# Mutating a minibinder against a HEAT repeat protein

The target is a HEAT repeat protein from Polyangium jinanense, or possibly one domain of it.

Target sequence: MTFVPLVGIDAIIAKLNAPAERALATEELAQLGPSTIPYLVEAARGTWKNAWGVPCENDLQIRTGAVIALSRMGAAASEALPVLEALVAFAPLRRELVQAFAAIKEGSRRAEVVESCTAALVQLQKDPDPEVRCAAERALRGPGPRDR

Starting minibinder sequence: SKEKEIEFIKMQISALKHILENGASKSIDEFLKKFSDLEGKGVSEEISYLFNFFQSFLNSVIDPNGKVSPKSRKTVELMIKKLEERLKELEKEQ

Here is the predicted structure of the unmutated complex.
């Protein structure tokens, strides 16, 4: 019996580490909507398995691409928050996590969602990495000054 | 065909073992050249599709210096194990 090629959402996730296809794959995952969230959560966690059954734990491009796709969904990705919050412990994803928390926070009208994202951003504002701290600070300030 | 799938898997295993021992640069070039030759003899859509995903796997485990990082060595070894299991299955079906 031959290996079965990946189909559907799995095939798009596999393209997240291909430089020529990454931007389109990210957009496709976000545009397909909430049905992709369970798959993106697995990919972000490193548990998504490729065509050979190998988990993506050490594929940082797939993991960061999954977080970026979630951030493009904005508030629609709010159900992924428990996993995204847990991933704060994994330093290599923190820059992309700031982006996701910011996008979910800005897109949401639900107080508990805004509070969760804000708490994560406040924690990341104290991160050892100055690039993570700077990004979290910008995210907490919002989309820039209120002047024109 | 099954013979071409077996040949493809053997090429993958050989490339991965060489990458673990020697790094990626020459091993990947030789793999791509051998696959182009195999493709010229005709391969199924499944093998062509798996080839693209295998390139994605290589991107995930090889650092910018063309080496397999310590964290990725276990992942490469797992990939080899999966391929060897599949090869054994195919050879039993002959």
């Amino acid at each position: 019996m031959t290996f079965v090629p990946l189909v559907g959402i799995d095939a798009i996730i596999a393209k997240l580490n291909a430089p020529a296809e990454r931007a389109l794959a990210t957009e496709e995952l976000a545009q397909l909507g909430p049905s992709t969230i369970p798959y993106l959560v697995e990919a972000a966690r490193g548990t998504w398995k490729n065509a050979w059954g190998v988990p993506c734990e050490n594929d940082l491009q797939i993991r960061t691409g999954a977080v970026i796709a979630l951030s493009r969904m904005g508030a629609a990705a709010s159900e992924a928050l428990p996993v995204l919050e847990a991933l704060v412990a994994f330093a290599p994803l923190r820059r992309e996590l700031v982006q996701a928390f910011a996008a979910i926070k800005e897109g949401s009208r639900r107080a508990e969602v805004v509070e969760s994202c804000t708490a994560a951003l406040v924690q990341l504002q104290k991160d050892p990495d100055p690039e993570v701290r700077c990004a979290a600070e910008r995210a907490l300030r919002g989309p820039g000054p209120r002047d024109r | 065909s099954k013979e071409k799938e077996i040949e493809f898997i053997k090429m993958q295993i050989s490339a991965l073992k060489h990458i673990l021992e020697n790094g990626a640069s020459k091993s990947i070039d030789e793999f791509l050249k051998k696959f182009s030759d195999l493709e010229g003899k005709g391969v199924s859509e499944e093998i062509s599709y798996l080839f693209n995903f295998f390139q994605s796997f290589l991107n995930s485990v090889i650092d910018p210096n063309g080496k397999v990082s310590p964290k990725s060595r276990k992942t490469v070894e797992l990939m080899i194990k999966k391929l060897e299991e599949r090869l054994k299955e195919l050879e039993k079906e002959q």

All structures and binding changes here are computed predictions, not measurements.

## Tyr49Leu + Phe53Glu

In the starting design, our first parent, both residues lie on helix 3. Tyr49 contacts the target's Pro5 and Leu6 and hydrogen-bonds to the Leu6 backbone, while Phe53 meets target Leu6, Ala11, Ala14 and Trp52.

Predicted binding is greatly reduced, and no reliable pose emerges. Leucine cannot make tyrosine's hydrogen bond, and glutamate brings charge to a nonpolar patch. Either could be responsible.

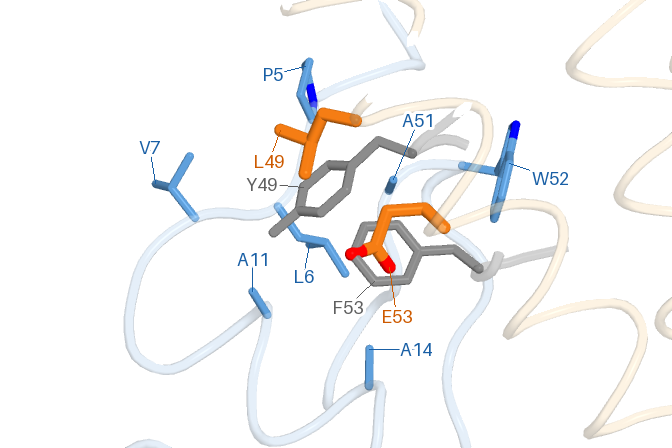
Tyr49Leu + Phe53Glu near target Pro5, Leu6 and Trp52, with old side chains gray, new ones orange and target residues blue. Only one of the repeated predictions is pictured each time, with dashes for its possible hydrogen bonds; the discussion ignores those that don't recur across predictions.

## Arg86Met + Leu90His

On helix 4, Arg86 lies against the target's Thr2 and Phe3 and hydrogen-bonds to its Met1 backbone. Leu90 has no consistent contact.

The pair is predicted to destabilize the complex severely, leaving its arrangement uncertain. Losing arginine's polar tip is a plausible cause, though His90 may contribute.

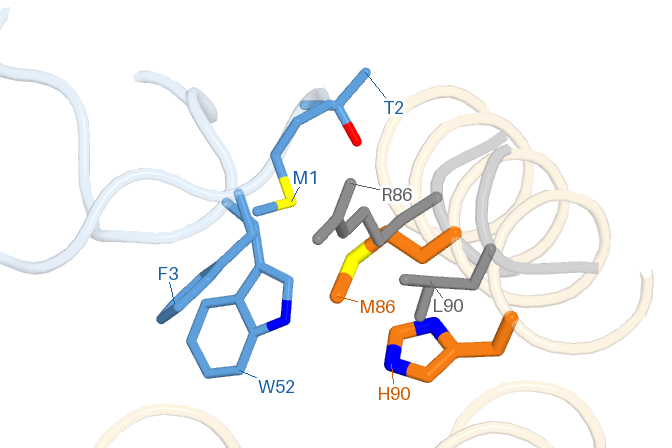
Arg86Met + Leu90His beside target Met1, Thr2 and Phe3.

## Glu5Ile

The binder's Glu5, on helix 1, rests against target Thr2.

This mutation is expected to hurt badly. The mutant cannot be placed confidently, and that modest contact does not explain so large a loss.

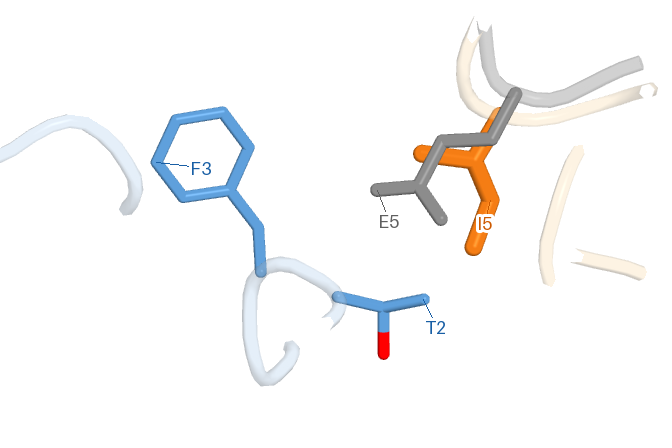
Glu5Ile, overlaid on the parent's pose, near target Thr2 and Phe3.

## Phe54Trp + Ser60Met

Both positions are on helix 3, where Phe54 meets the target's Trp52 and Ser60 its Asp59.

Predicted binding falls sharply, with no dependable pose. Both replacements are larger, so crowding at either site is possible.

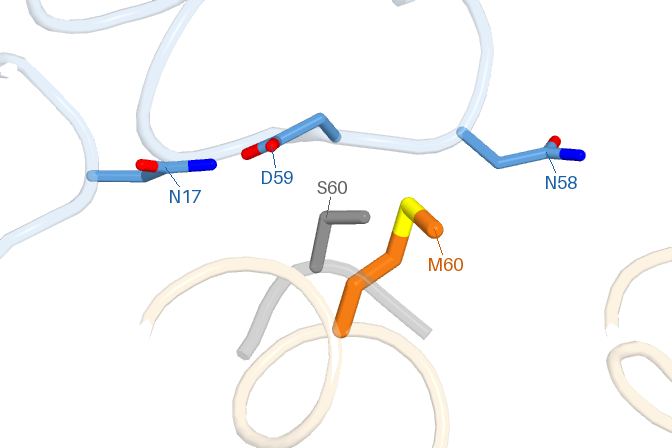
Ser60Met near target Asn17, Asn58 and Asp59.

## Leu83Gln + Arg86Glu

Leu83, on helix 4, contacts the target's Phe3 and Trp52. One turn along, Arg86 holds the target's first residues.

Together these mutations are predicted to destabilize the complex greatly, and the docking becomes unclear. Glutamine probably suits the aromatic surface poorly, while glutamate reverses arginine's charge and cannot donate its hydrogen bond.

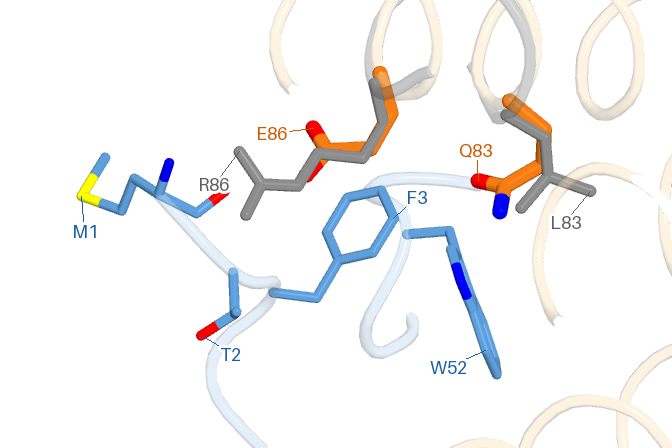
Leu83Gln + Arg86Glu, overlaid on the parent's pose, with target Met1, Thr2, Phe3 and Trp52.

## Phe53Gln + Lys82Asn

Phe53 covers the target's Leu6, Ala11, Ala14 and Trp52. Lys82, on helix 4, only grazes target Phe3 and the loop from Trp52 to Val54.

Predicted binding is greatly improved, and this mutant becomes the parent. Gln53 still touches target Leu6 and Trp52 and hydrogen-bonds to the Leu6 backbone, while Asn82 bonds to the Trp52 backbone. The binder's Leu50 gains contact with target Pro5, and its Glu89 bonds to the Met1 backbone. Its Tyr49 and Ser56 lose hydrogen bonds to target Leu6 and Asn17, respectively.

Loops often expose backbone groups, and neutral amides probably suit them well here. The credit cannot be divided between the mutations.

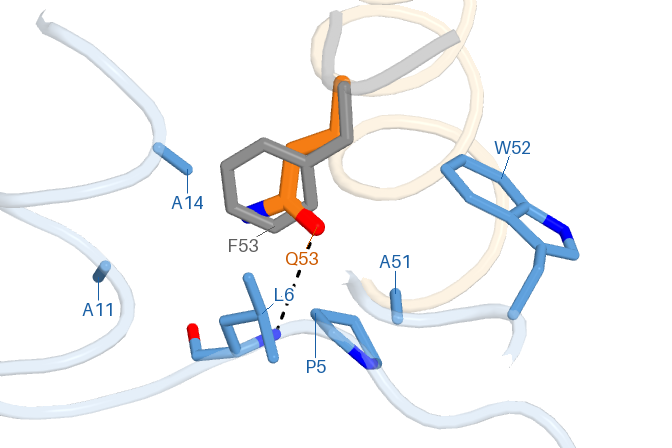
Phe53Gln among target Leu6, Ala11, Ala14 and Trp52.

## Phe57Tyr

Phe57, on helix 3, just brushes the target's Asn50.

Predicted binding is essentially unchanged, so the parent stays. Tyrosine makes the same glancing contact, and its hydroxyl apparently finds no useful partner.

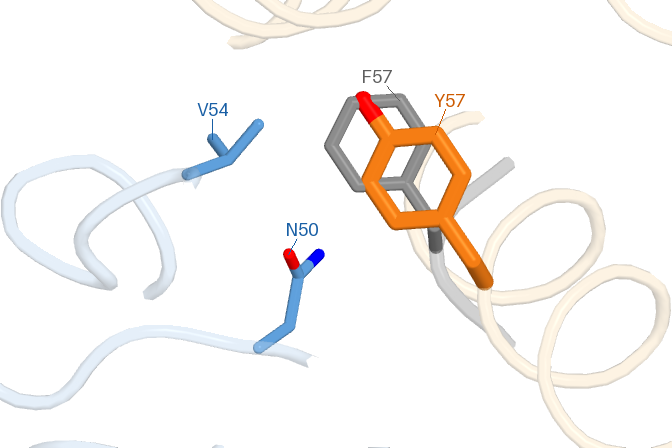
Phe57Tyr near target Asn50 and Val54.

## Leu78Arg

From helix 4, Leu78 presses against the target's Val54 and Pro55.

Arginine is expected to hurt considerably, and no convincing pose is found. Valine and proline offer hydrocarbon surfaces that probably cannot compensate for taking a charged group out of water.

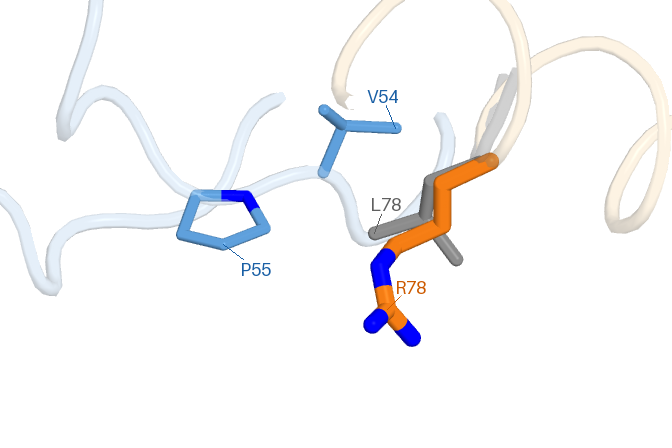
Leu78Arg, overlaid on the parent's pose, beside target Val54 and Pro55.

## Arg86Gln

In the current parent, Arg86 lies along the target's Thr2 and Phe3.

This single mutation is predicted to destabilize the complex strongly. Gln86 retains Phe3 but loses Thr2, and the binder's Glu89 no longer bonds to the target's Met1 backbone. Arginine's length, and perhaps its charge, seems to help secure the target's N-terminus.

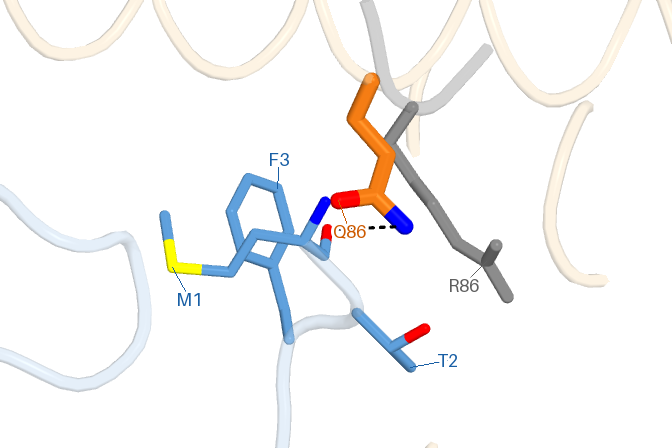
Arg86Gln beside target Met1, Thr2 and Phe3.

## Gln53Ile

Gln53 contacts the target's Leu6 and Trp52 and hydrogen-bonds to the Leu6 backbone.

Predicted binding is much reduced. Ile53 keeps only Trp52. The binder's Tyr49 picks up target Leu6, Leu50 loses target Pro5, and Ser60 shifts from target Asn17 to Asp59. Isoleucine's side chain cannot hydrogen-bond, which suggests that glutamine's amide matters despite the nonpolar surroundings.

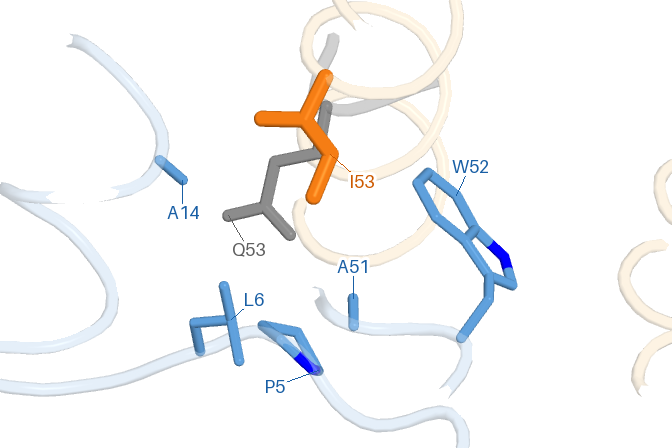
Gln53Ile near target Pro5, Leu6 and Trp52.

## Ser72His

Ser72, on helix 4, makes no lasting contact with the target.

Histidine is expected to help, and this mutant becomes the parent. His72 lightly touches target Asp59. Elsewhere, the binder's Gln12 hydrogen-bonds to target Trp52, Lys74 meets target Asn58 and Asn82 meets target Phe3, while Leu50 and Gln53 lose Trp52. An imidazole can complement aspartate, but this contact is so faint that the gain may come from the wider rearrangement.

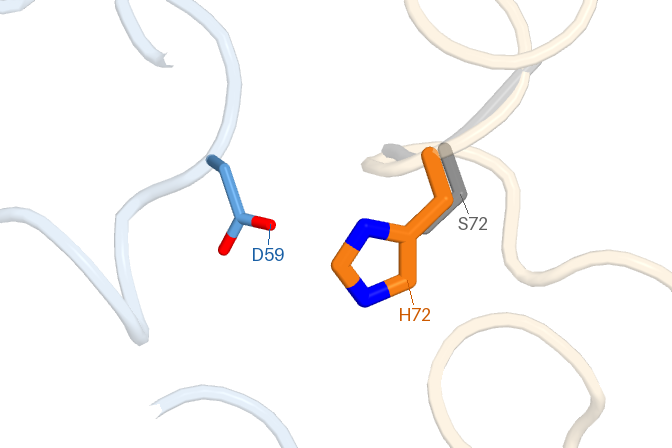
Ser72His near target Asp59, with the old binder overlaid on the new pose.

## Met79Trp + Asn82Leu

Met79, on helix 4, sits against the target's Trp52 and Val54. Asn82 touches target Phe3 and bonds to the Trp52 backbone.

The mutant is predicted to destabilize the complex heavily and has no trustworthy pose. Tryptophan may be too bulky for this loop, and leucine removes an amide suited to its backbone.

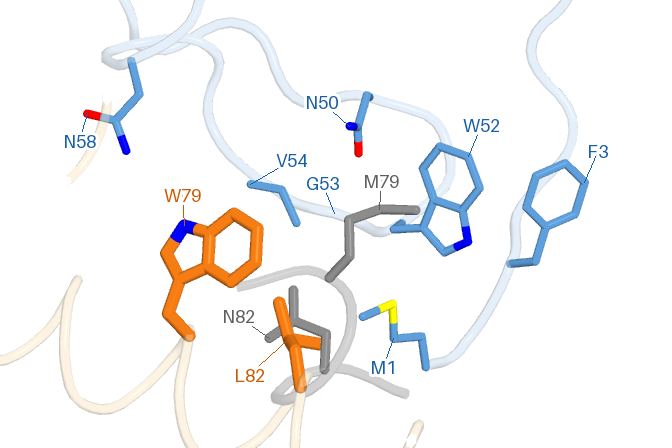
Met79Trp + Asn82Leu near target Phe3, Trp52 and Val54.

## Glu5Gln + Phe54Ser

The binder's Glu5 now touches target Met1, and Phe54 still meets target Trp52.

Predicted binding drops steeply, and the pose is unresolved. Serine gives up the aromatic surface facing Trp52, a likely cost, although Gln5 could also matter.

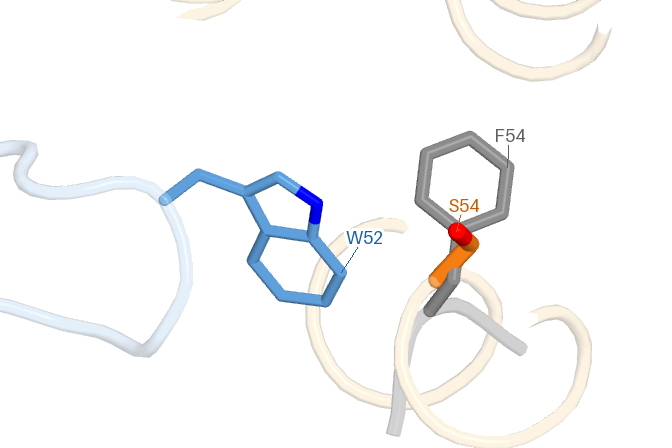
Phe54Ser, overlaid on the parent's pose, beside target Trp52.

## Glu5Asp + Phe54Leu

These mutations alter the same contacts, with target Met1 and Trp52, while preserving charge and hydrophobicity.

They are expected to hurt greatly, again without a reliable pose. Leucine may not reproduce phenylalanine's fit against Trp52, or aspartate may be too short. This mutant cannot tell us which.

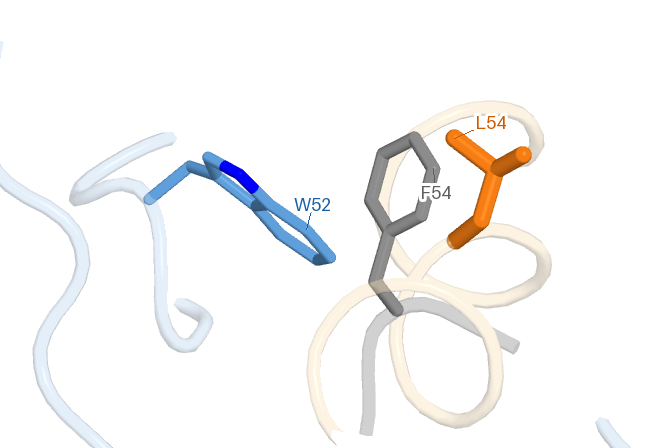
Phe54Leu beside target Trp52.

## Glu5Trp + Glu46Asp

Glu5 contacts target Met1, while Glu46, on helix 3, contacts target Pro5.

Predicted binding is reduced. Trp5 touches target Thr2 instead, and Asp46 keeps Pro5. The binder's Ser60 gains target Ala18, and Arg86 bonds to the target's Met1 backbone. These contacts do not account for the decline.

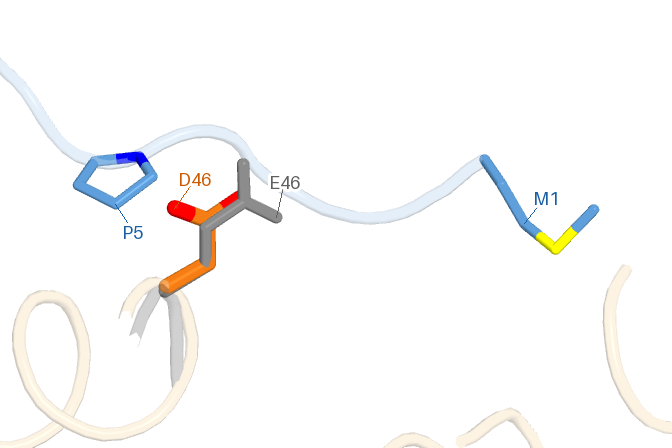
Glu46Asp with target Met1 and Pro5.

## Gln53Leu + Met79Leu

Gln53 lies against the target's Pro5 and Leu6 and bonds to the Leu6 backbone. Met79 contacts target Trp52 and Val54.

A large destabilization is predicted, with the binder's placement uncertain. Given the isoleucine result, losing the amide at position 53 is the likelier cause.

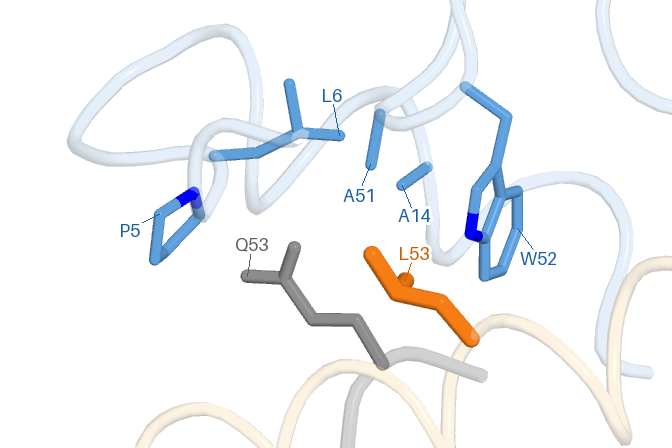
Gln53Leu near target Pro5, Leu6 and Trp52.

## Thr75Ser + Met79Leu

Thr75, on helix 4, only skims the target's Val54 and Asn58. Met79 rests on target Trp52 and Val54.

This pair is predicted to stabilize the complex and is kept. Ser75 lightly touches target Val54, Pro55 and Asn58, and Leu79 preserves methionine's contacts. The binder's Leu50 and Gln53 regain target Trp52, while Gln12 and Leu83 lose it and Lys74 loses target Asn58.

The more compact side chains may let the loop settle differently, though neither mutation is isolated. Leu79 is evidently acceptable here, which further implicates Gln53Leu in the previous mutant.

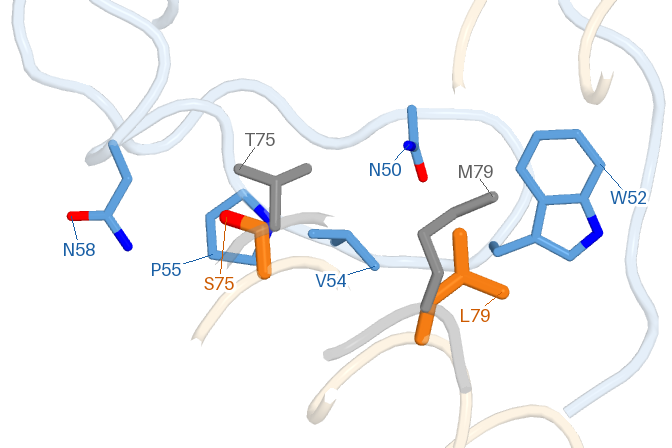
Thr75Ser + Met79Leu beside target Trp52, Val54, Pro55 and Asn58.

## The resulting design

The best design carries Phe53Gln + Ser72His + Thr75Ser + Met79Leu + Lys82Asn. Its predicted binding is far better than the starting design's, and its interface is modelled with confidence.

Final sequence: SKEKEIEFIKMQISALKHILENGASKSIDEFLKKFSDLEGKGVSEEISYLFNQFQSFLNSVIDPNGKVSPKHRKSVELLIKNLEERLKELEKEQ

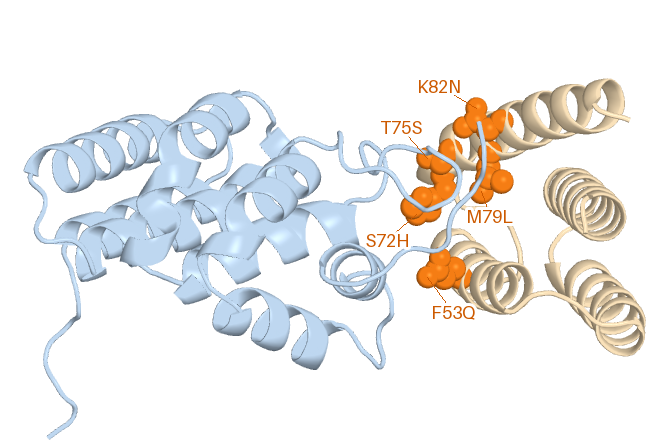
The final complex, with the target pale blue, the binder pale orange and side chains that differ from the start as orange spheres.

## What this target wants

The predictions favor a binder whose helices 3 and 4 hold the target's N-terminal segment and its loop around Trp52. Nonpolar binder residues supply much of the packing: Tyr49 on Pro5, Leu50 on Phe3, Pro5 and Trp52, Phe54 on Trp52, Leu78 on Val54 and Pro55, Leu79 on Trp52 and Val54, and Leu83 on Phe3.

They also favor neutral amides that reach the target's backbone, with binder Gln53 bonding to Leu6 and Asn82 to Trp52. The binder's long Arg86 covers target Thr2 and Phe3, and Glu89 bonds to the Met1 backbone. Histidine is preferred to serine at binder position 72, where it ends up against target Asp59. Ser75 works alongside Leu79, and position 57 accepts either phenylalanine or tyrosine.

The clearest things to avoid in the binder are isoleucine at 53, arginine at 78, shortening Arg86 to glutamine and isoleucine at 5. Every mutant that replaces Glu5 or Phe54 has poorer predicted binding, so both are best retained, although the evidence for Phe54 comes only from paired mutations.